# A minibinder for phosphoserine phosphatase

The target is phosphoserine phosphatase from Alteromonadales.

Target sequence: MTNKYQSYAFFDVDNTLINIKSMFSFLEFYEKYSDIQHQIKKSEKAHFLELAKNNSNRNLTNKAYYQLFKGVPATHFYQCAQLWSADLINTLDSLLLESTVQQLNEHKKSGVGIVFVSGSFPELLEPIIKKLGADACLATQIVQENGVITGEIKPPQTIGDGKALAVQAFLKSHKVSAEQCYAYGDDISDAPMLHAVGSATIIIGNEHLEAEAKKHQWKILQAKN

Starting binder: MLDPQIAGLSPNVRRRSREAWRKYLENRGIREDDGDPDNRRRLREALAAVVRFARYLVRREAQ

Predicted starting complex, target first:
């Protein structure tokens, strides 16, 4: 594998680069688009919403999200994802968070590789990857068996500590020093990833993350839209 | 191919549906002017999906 970058910048996506909760947006679309035979079970949705409301365990909430689609034919699931992604292009420019996108573009000009790190999955991320020119994406790998979504995801889960693990594995395989790298996030769950690099930057808005940034002298950006 | 199916819908729905159609076909490597039987089947499936998407857009505007 040929490595053309000596440094990388890792970006969380939702609420760091774009002003959207893409997985919730996709879920809403999926339910309104899909016929009765592909509908999500009400009990699974209620469980997911309860976890999401409490917001006390992002890893569990993220796993519960993918469980919502257990039993759905993969062809239907990815058709929905592709339609959602195609339509997102119509509003994508208005959703970009200007300050962070400016930092991303400066890194590209400086020859720094751009990597997205997200609890979402590649098919939802495709429009922003293409629009902003990401070189790699560390995201959820959804499991299917015999053409059916199982509800399981492949480790590592790219949330919290799992984001840091994914970043570290990426840097090891590309033989790049973490000290030379950058990371950007907006939520306290991004803190492990931010600790995993030499230059961390946060988007202002989360009290707990702001406190961590002040303690560790991380850079703070104002999100402008 | 798509236009006759959405002709009676609002300008906003038609515009978004045309954009979704174009991008959906691009992402899947489907060409509108390719007579290959497999491509024609995929094109019909894409049409059904995008028409259903247009109906979703209509419902969303009504809210």
């Amino acid at each position: 594998m040929t490595n053309k970058y000596q440094s990388y910048a890792f970006f969380d996506v939702d609420n760091t680069l774009i002003n959207i909760k893409s997985m919730f947006s996709f879920l809403e679309f999926y339910e309104k688009y899909s016929d009765i035979q592909h509908q999500i079970k009400k009990s699974e949705k209620a469980h997911f919403l309860e976890l999401a409301k409490n917001n006390s365990n992002r890893n569990l909430t993220n796993k519960a999200y993918y469980q919502l689609f257990k039993g759905v034919p993969a062809t239907h699931f990815y058709q929905c994802a592709q339609l959602w992604s195609a339509d997102l292009i119509n509003t994508l420019d208005s959703l970009l968070l200007e300050s962070t996108v400016q930092q991303l573009n400066e890194h590209k000009k400086s020859g720094v590789g751009i990597v997205f790190v997200s609890g979402s999955f590649p098919e939802l991320l495709e429009p922003i990857i293409k629009k902003l020119g990401a070189d790699a994406c560390l995201a959820t790998q959804i499991v299917q068996e015999n053409g059916v979504i199982t509800g399981e995801i492949k480790p590592p889960q790219t949330i919290g500590d799992g984001k840091a693990l994914a970043v570290q594995a990426f840097l090891k395989s590309h033989k790049v020093s973490a000290e030379q790298c950058y990371a950007y996030g907006d939520d306290i769950s991004d803190a492990p990833m931010l600790h995993a690099v030499g230059s961390a930057t946060i988007i202002i808005g989360n009290e707990h993350l702001e406190a961590e940034a002040k303690k560790h002298q991380w850079k703070i950006l104002q999100a402008k839209n | 191919m798509l236009d006759p199916q959405i002709a009676g819908l609002s300008p906003n729905v038609r515009r978004r549906s045309r954009e979704a159609w174009r991008k959906y076909l691009e992402n899947r490597g489907i060409r509108e002017d390719d007579g290959d039987p497999d491509n024609r089947r995929r094109l019909r499936e894409a049409l059904a999906a995008v028409v259903r998407f247009a109906r979703y857009l209509v419902r969303r505007e009504a809210q």

All structures and binding effects described here are predicted by a model, and none has been measured in an experiment.

## The contact faces of helices 2 and 3

What does E19→T do in helix 2 of the starting binder? It is predicted to bind far better, and this variant becomes the incumbent, the design on which further edits are made. E19 only rests against target N90, whereas T19 hydrogen bonds to N90 and packs against both it and I89. Threonine's hydroxyl and methyl groups plausibly suit this pairing of a polar and a nonpolar residue. Elsewhere, binder R16 reaches target N90, and binder R60 gains a salt bridge with target E28 while approaching the like charge of target K32.

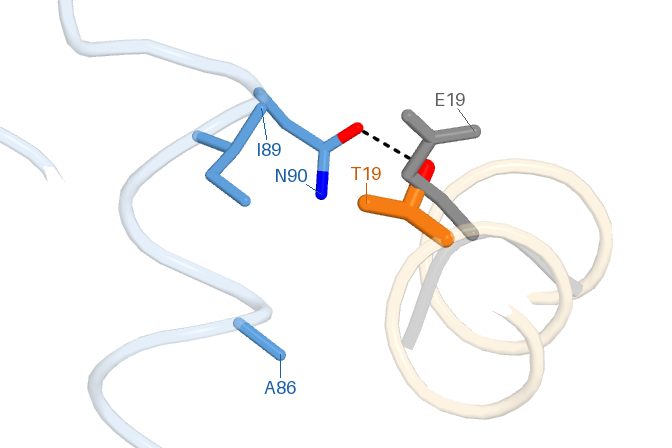
E19→T beside target A86, I89 and N90, with the old side chain in gray, the new one in orange and target residues in blue. Here and below, any dashes link polar atoms that lie close in one sampled model; a bond that most other predictions lack is treated as absent in the text.

How does R52→A fare in helix 3? It brings a large predicted loss, so the incumbent stays. R52 lies against target Y33 and S34, hydrogen bonds to their backbone and forms a salt bridge with D35. Alanine keeps none of this, and binder R16 also loses touch with target N90. The position appears to need a long, polar side chain to reach the target's loop.

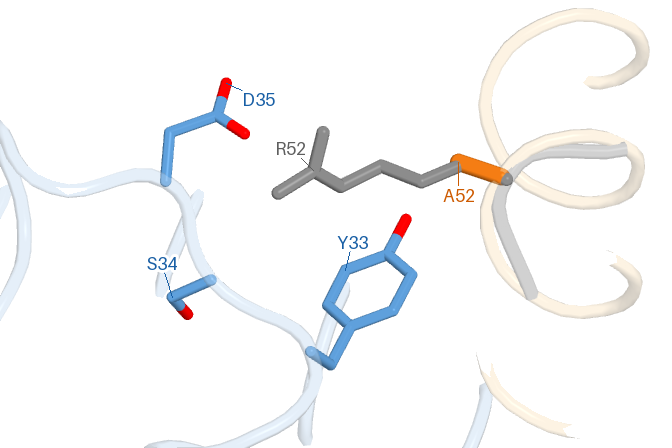
R52→A with target Y33, S34 and D35.

What follows from Y24→L in helix 2? Predicted binding is about the same, and the edit is not kept. Y24 hydrogen bonds to target Q79 and sits against Q79 and L83, while leucine contacts Q82 instead. Binder R28 also loses its hydrogen bond to target Q82. Either these contacts contribute little or the new packing makes up for them.

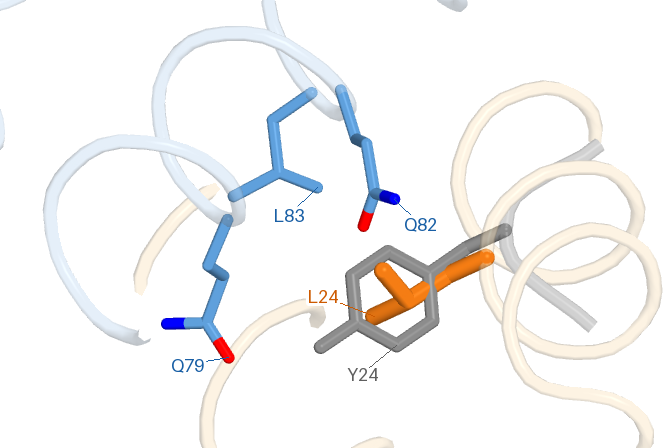
Y24→L with target Q79, Q82 and L83.

What happens with F53→K in helix 3? The variant is expected to be a far weaker binder and is set aside. F53 nestles against target F29, L83 and D87, but with lysine the binder cannot be placed reliably. Although D87 offers an opposite charge, F29 and L83 are hydrophobic, and putting a charge against them is probably costly.

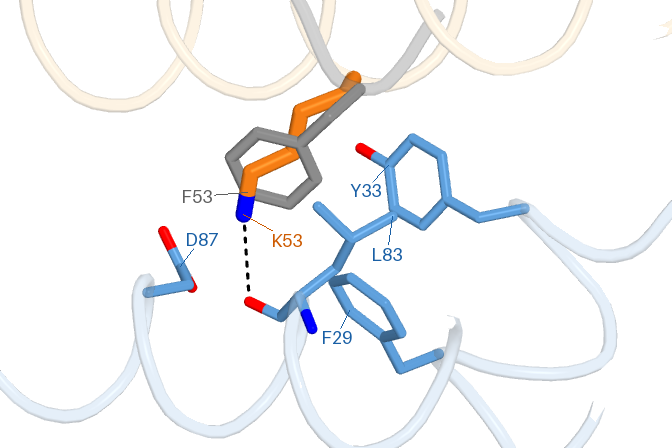
F53→K with target F29, Y33, L83 and D87.

How does the complex respond to N27→Y in helix 2? The edit is predicted to destabilize it greatly, and N27 stays. The asparagine has no lasting contact with the target. Tyrosine meets target F29 and K32, but with the binder in a different pose. New contacts need not be a gain when they come with a rearranged interface.

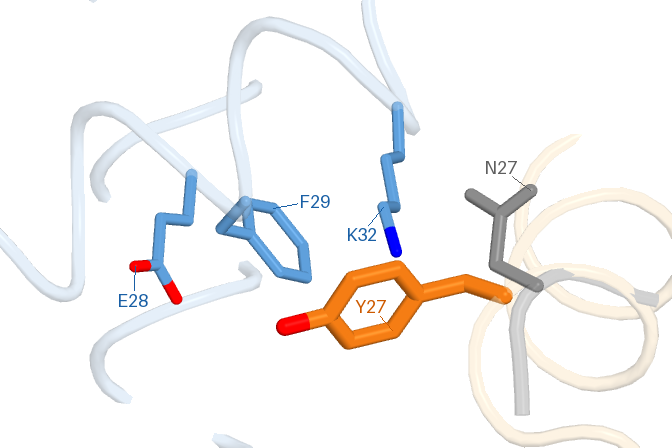
N27→Y near target E28, F29 and K32, with the old binder laid onto the new pose.

What comes of making T19→M and F53→Q together? The pair underperforms by a wide margin in silico, and neither edit is kept. In the incumbent, T19 engages target I89 and N90, and F53 covers target F29, L83 and D87. The variant has no dependable pose from which to read contacts. Losing the hydroxyl, the aromatic ring or both could be responsible, and this trial cannot separate them.

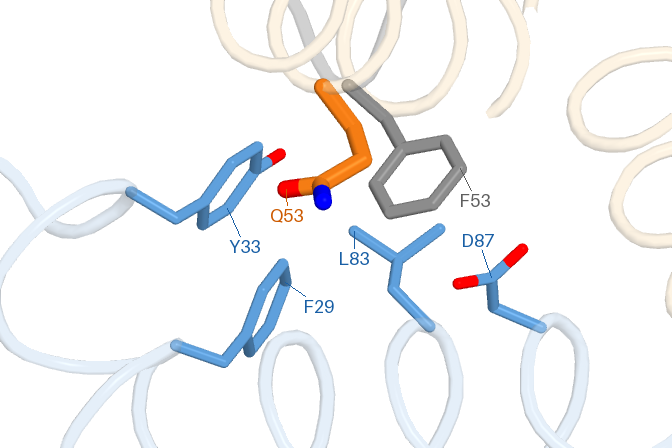
F53→Q near target F29, Y33, L83 and D87, with the variant laid onto the earlier design's pose.

## Polar contacts at target Q82 and from K32 to D35

What is the effect of R28→N in helix 2? It is predicted to bind better and joins T19 in the new incumbent. Both arginine and asparagine hydrogen bond to target Q82, so the contacts do not explain the gain. One possibility is that a shorter side chain gives up less freedom of movement to make the bond.

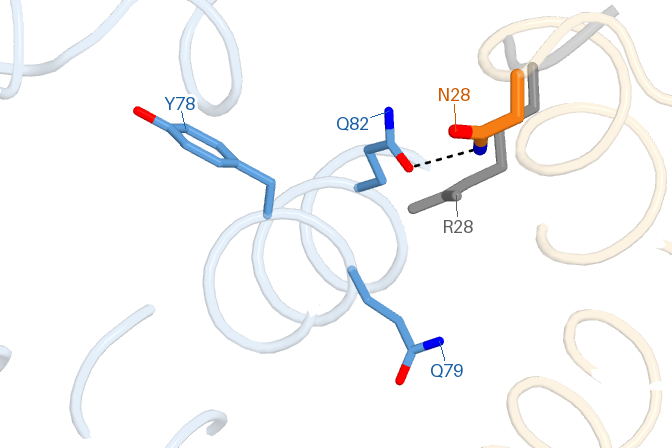
R28→N with target Y78, Q79 and Q82.

How do R52→K and R60→E fare together in helix 3? They are predicted to stabilize the complex, and both are carried forward. K52 preserves the arginine's salt bridge with target D35, its packing against Y33 and its hydrogen bond to the Y33 backbone. R60 pairs with target E28 but lies against the positive K32, whereas E60 forms a salt bridge with that lysine. Binder F53 also gains contact with target Y33. Turning repulsion into attraction is a plausible reason for the gain, though neither edit is tested alone.

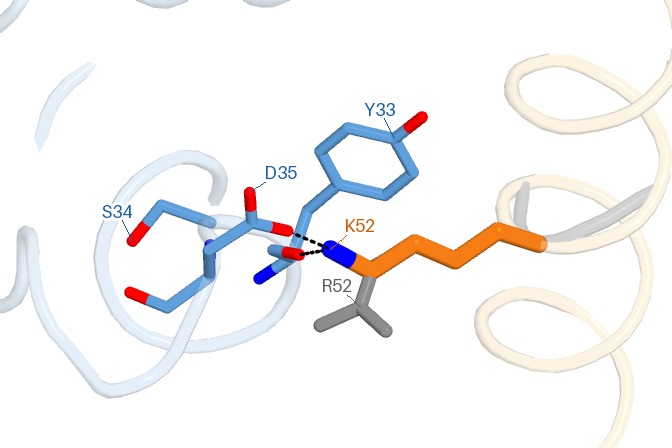
R52→K with target Y33, S34 and D35.

## Along the target helix from Q79 to N90

What does V50→W do in helix 3? It produces a large predicted loss and is dropped. V50 only grazes target L83, and tryptophan finds no stable contact at all. The binder shifts, losing the hydrogen bonds from its R15 to target N90 and its Y24 to target Q79, along with the salt bridge from its K23 to target E126. The bulky ring probably does not fit the incumbent's pose.

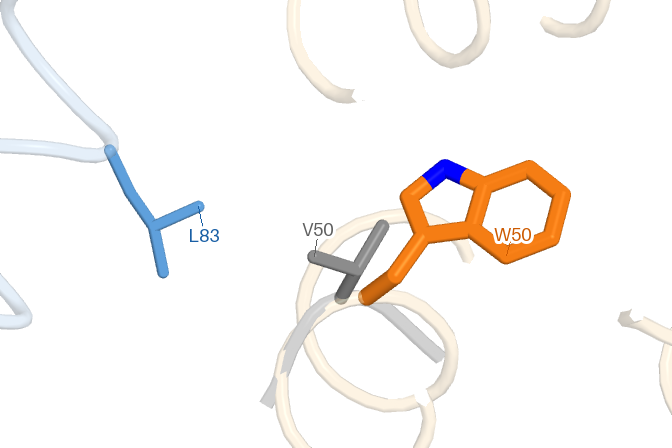
V50→W with target L83.

Where does K23→R in helix 2 leave the design? It performs about equally in silico, so the incumbent keeps K23. Either side chain lies across target A86 and I89, pairs with E126 and sits near the like charge of K130. Arginine adds packing against target K130 to no evident benefit, suggesting that either long, positive residue can serve.

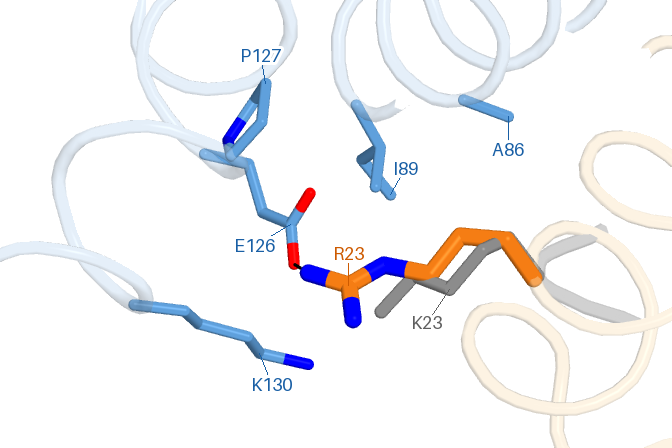
K23→R with target A86, I89, E126, P127 and K130.

And what of R16→K in the same helix? This variant is predicted to bind far worse, and R16 stays. Arginine forms a salt bridge with target D87 and touches N90, while lysine keeps only the N90 contact. Binder T19 also loses its hold on target N90, and binder F53 parts from target Y33. Charge alone seems insufficient here, where arginine's reach and broad guanidinium group may be needed.

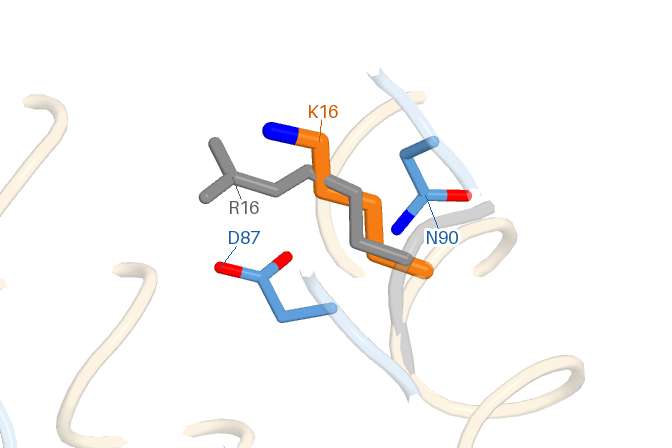
R16→K with target D87 and N90.

How does A20→L in helix 2 compare with the incumbent? It is expected to be a much weaker binder and is not kept. A20 lightly brushes target L83 and A86, and leucine presses against both as well as D87. However, binder T19 loses its packing against target I89 and its hydrogen bond to N90, and binder K23 loses its salt bridge with target E126. The added bulk probably holds these neighbors away from their partners.

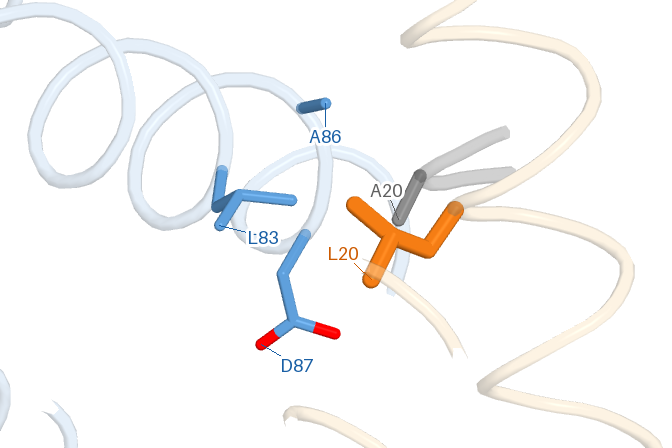
A20→L with target L83, A86 and D87.

What happens when K23→R and Y24→L are combined? Predicted binding is essentially unchanged, and the incumbent stands. R23 retains the lysine's contacts and adds packing against target K130. L24 touches target Q82 but gives up Q79 and L83, and binder E60 no longer packs against target K32. Edits that were each neutral in earlier trials are also neutral together.

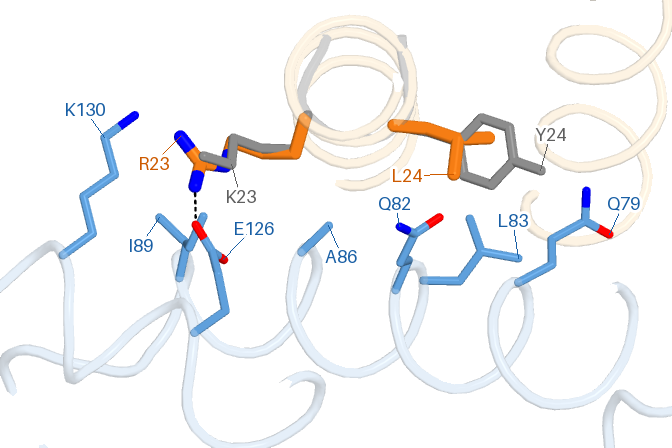
K23→R and Y24→L with target Q79, Q82, L83, A86, I89, E126 and K130.

## Around target L83 and D87

What does F53→V do in helix 3? It underperforms in silico, so F53 remains. Phenylalanine spans target F29, Y33, L83 and D87, while valine reaches only Y33 and L83. Binder K23 also loses its salt bridge with target E126, and binder A49 and E60 lose their packing against target Q79 and K32, respectively. Valine is hydrophobic but apparently too small to cover the patch.

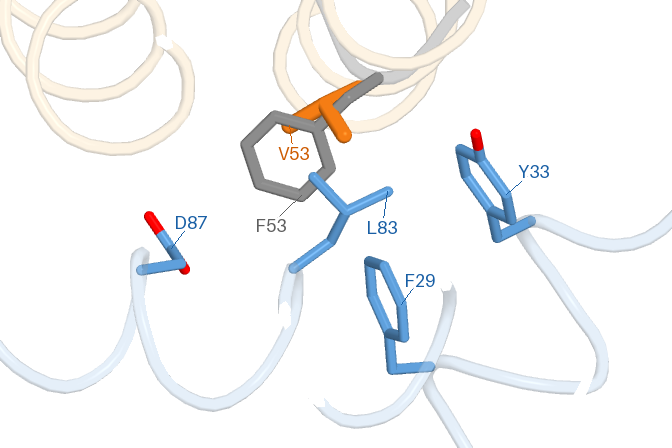
F53→V with target F29, Y33, L83 and D87.

How does R16→V fare in helix 2? It is predicted to destabilize the complex severely and is discarded. R16 pairs with target D87 and leans on N90, whereas the valine variant has no reliably modelled pose. A short, uncharged side chain cannot make that salt bridge. Together with the lysine result, this suggests that the link to target D87 is an anchor.

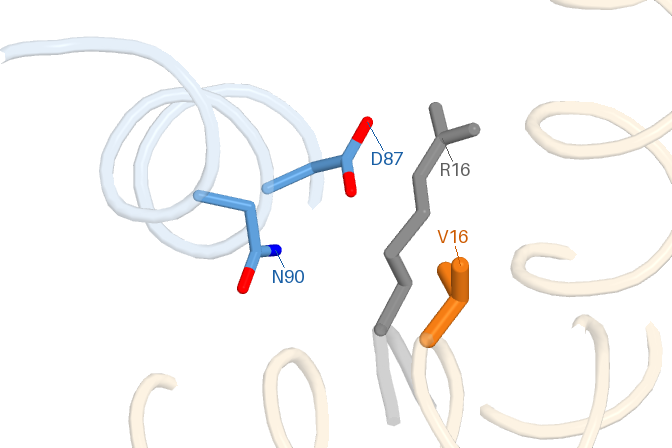
R16→V near target D87 and N90, with the variant laid onto the earlier design's pose.

What does Y24→L do alone, now that the incumbent carries N28, K52 and E60? Again there is no clear predicted gain or loss, and Y24 stays. Leucine keeps contact with target Q82 but loses the hydrogen bond to Q79 and the packing against Q79 and L83. The position's tolerance therefore holds in both backgrounds.

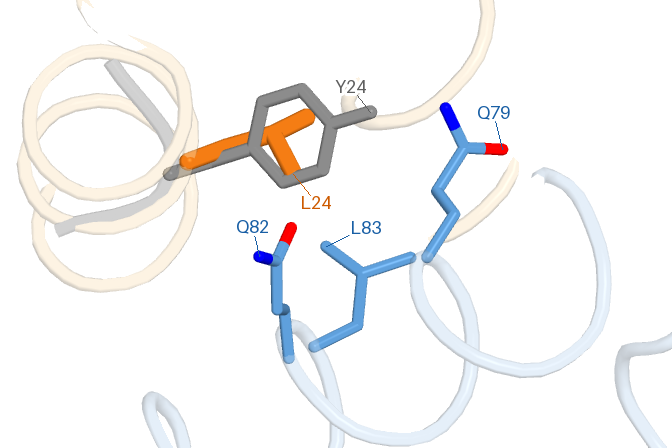
Y24→L beside target Q79, Q82 and L83.

What follows from Y24→F? It is predicted to bind about as well as the incumbent, which is retained. The ring still lies against target Q79, Q82 and L83, but without the hydroxyl it makes no hydrogen bond to Q79. The salt bridge from binder K23 to target E126 also disappears, so neither polar contact seems essential.

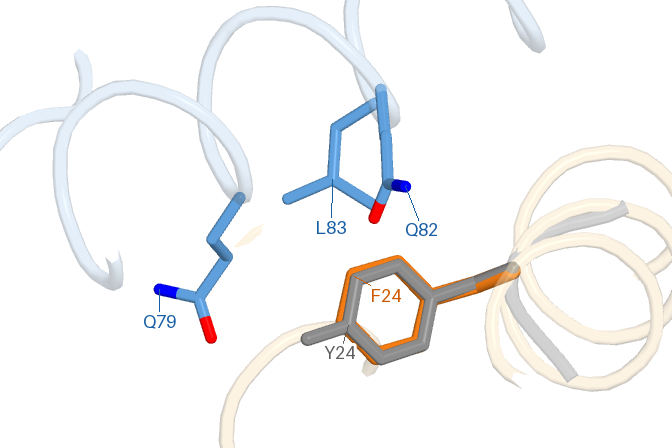
Y24→F with target Q79, Q82 and L83.

## The whole interface

The best design of the series carries E19→T, R28→N, R52→K and R60→E, and is predicted to bind far better than the starting binder.

Final binder: MLDPQIAGLSPNVRRRSRTAWRKYLENNGIREDDGDPDNRRRLREALAAVVKFARYLVREEAQ

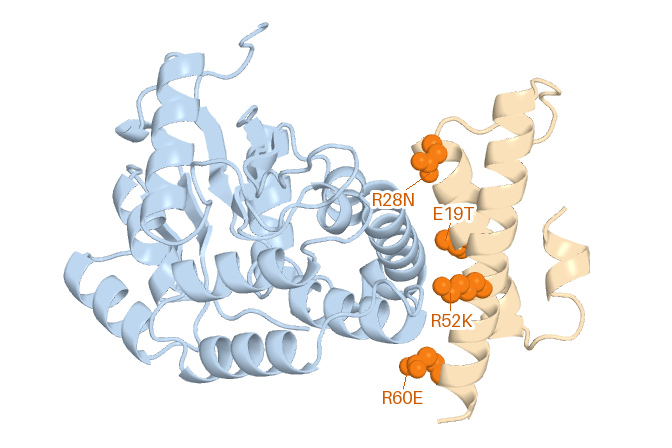
The final complex, with the target in pale blue, the binder in pale orange and side chains that differ from the start as orange spheres.

The predictions favor an interface carried by binder positions 16 and 19 on helix 2 and positions 52 and 53 on helix 3. They call for arginine at 16 to reach target D87, and threonine at 19 to meet target I89 and N90. At 52 they accept arginine or lysine, long and positive enough to engage target D35 and the Y33 backbone. At 53 they prefer phenylalanine, spread across target F29, Y33 and L83.

Around these positions, they favor asparagine at binder 28 facing target Q82 and, at least alongside K52, glutamate at 60 facing target K32. Binder position 23 takes lysine or arginine, and 24 takes tyrosine, phenylalanine or leucine. Binder R15, A49, Y56 and R59 also contact the target in the model, but no trial tests them.

The predictions argue against shortening binder R16, even to lysine, cutting 52 back to alanine, or making 53 small or charged. They also disfavor bulky residues at binder positions 20, 27 and 50, where the original side chains have little or no contact with the target and the larger ones tried disturb neighboring contacts or the pose itself.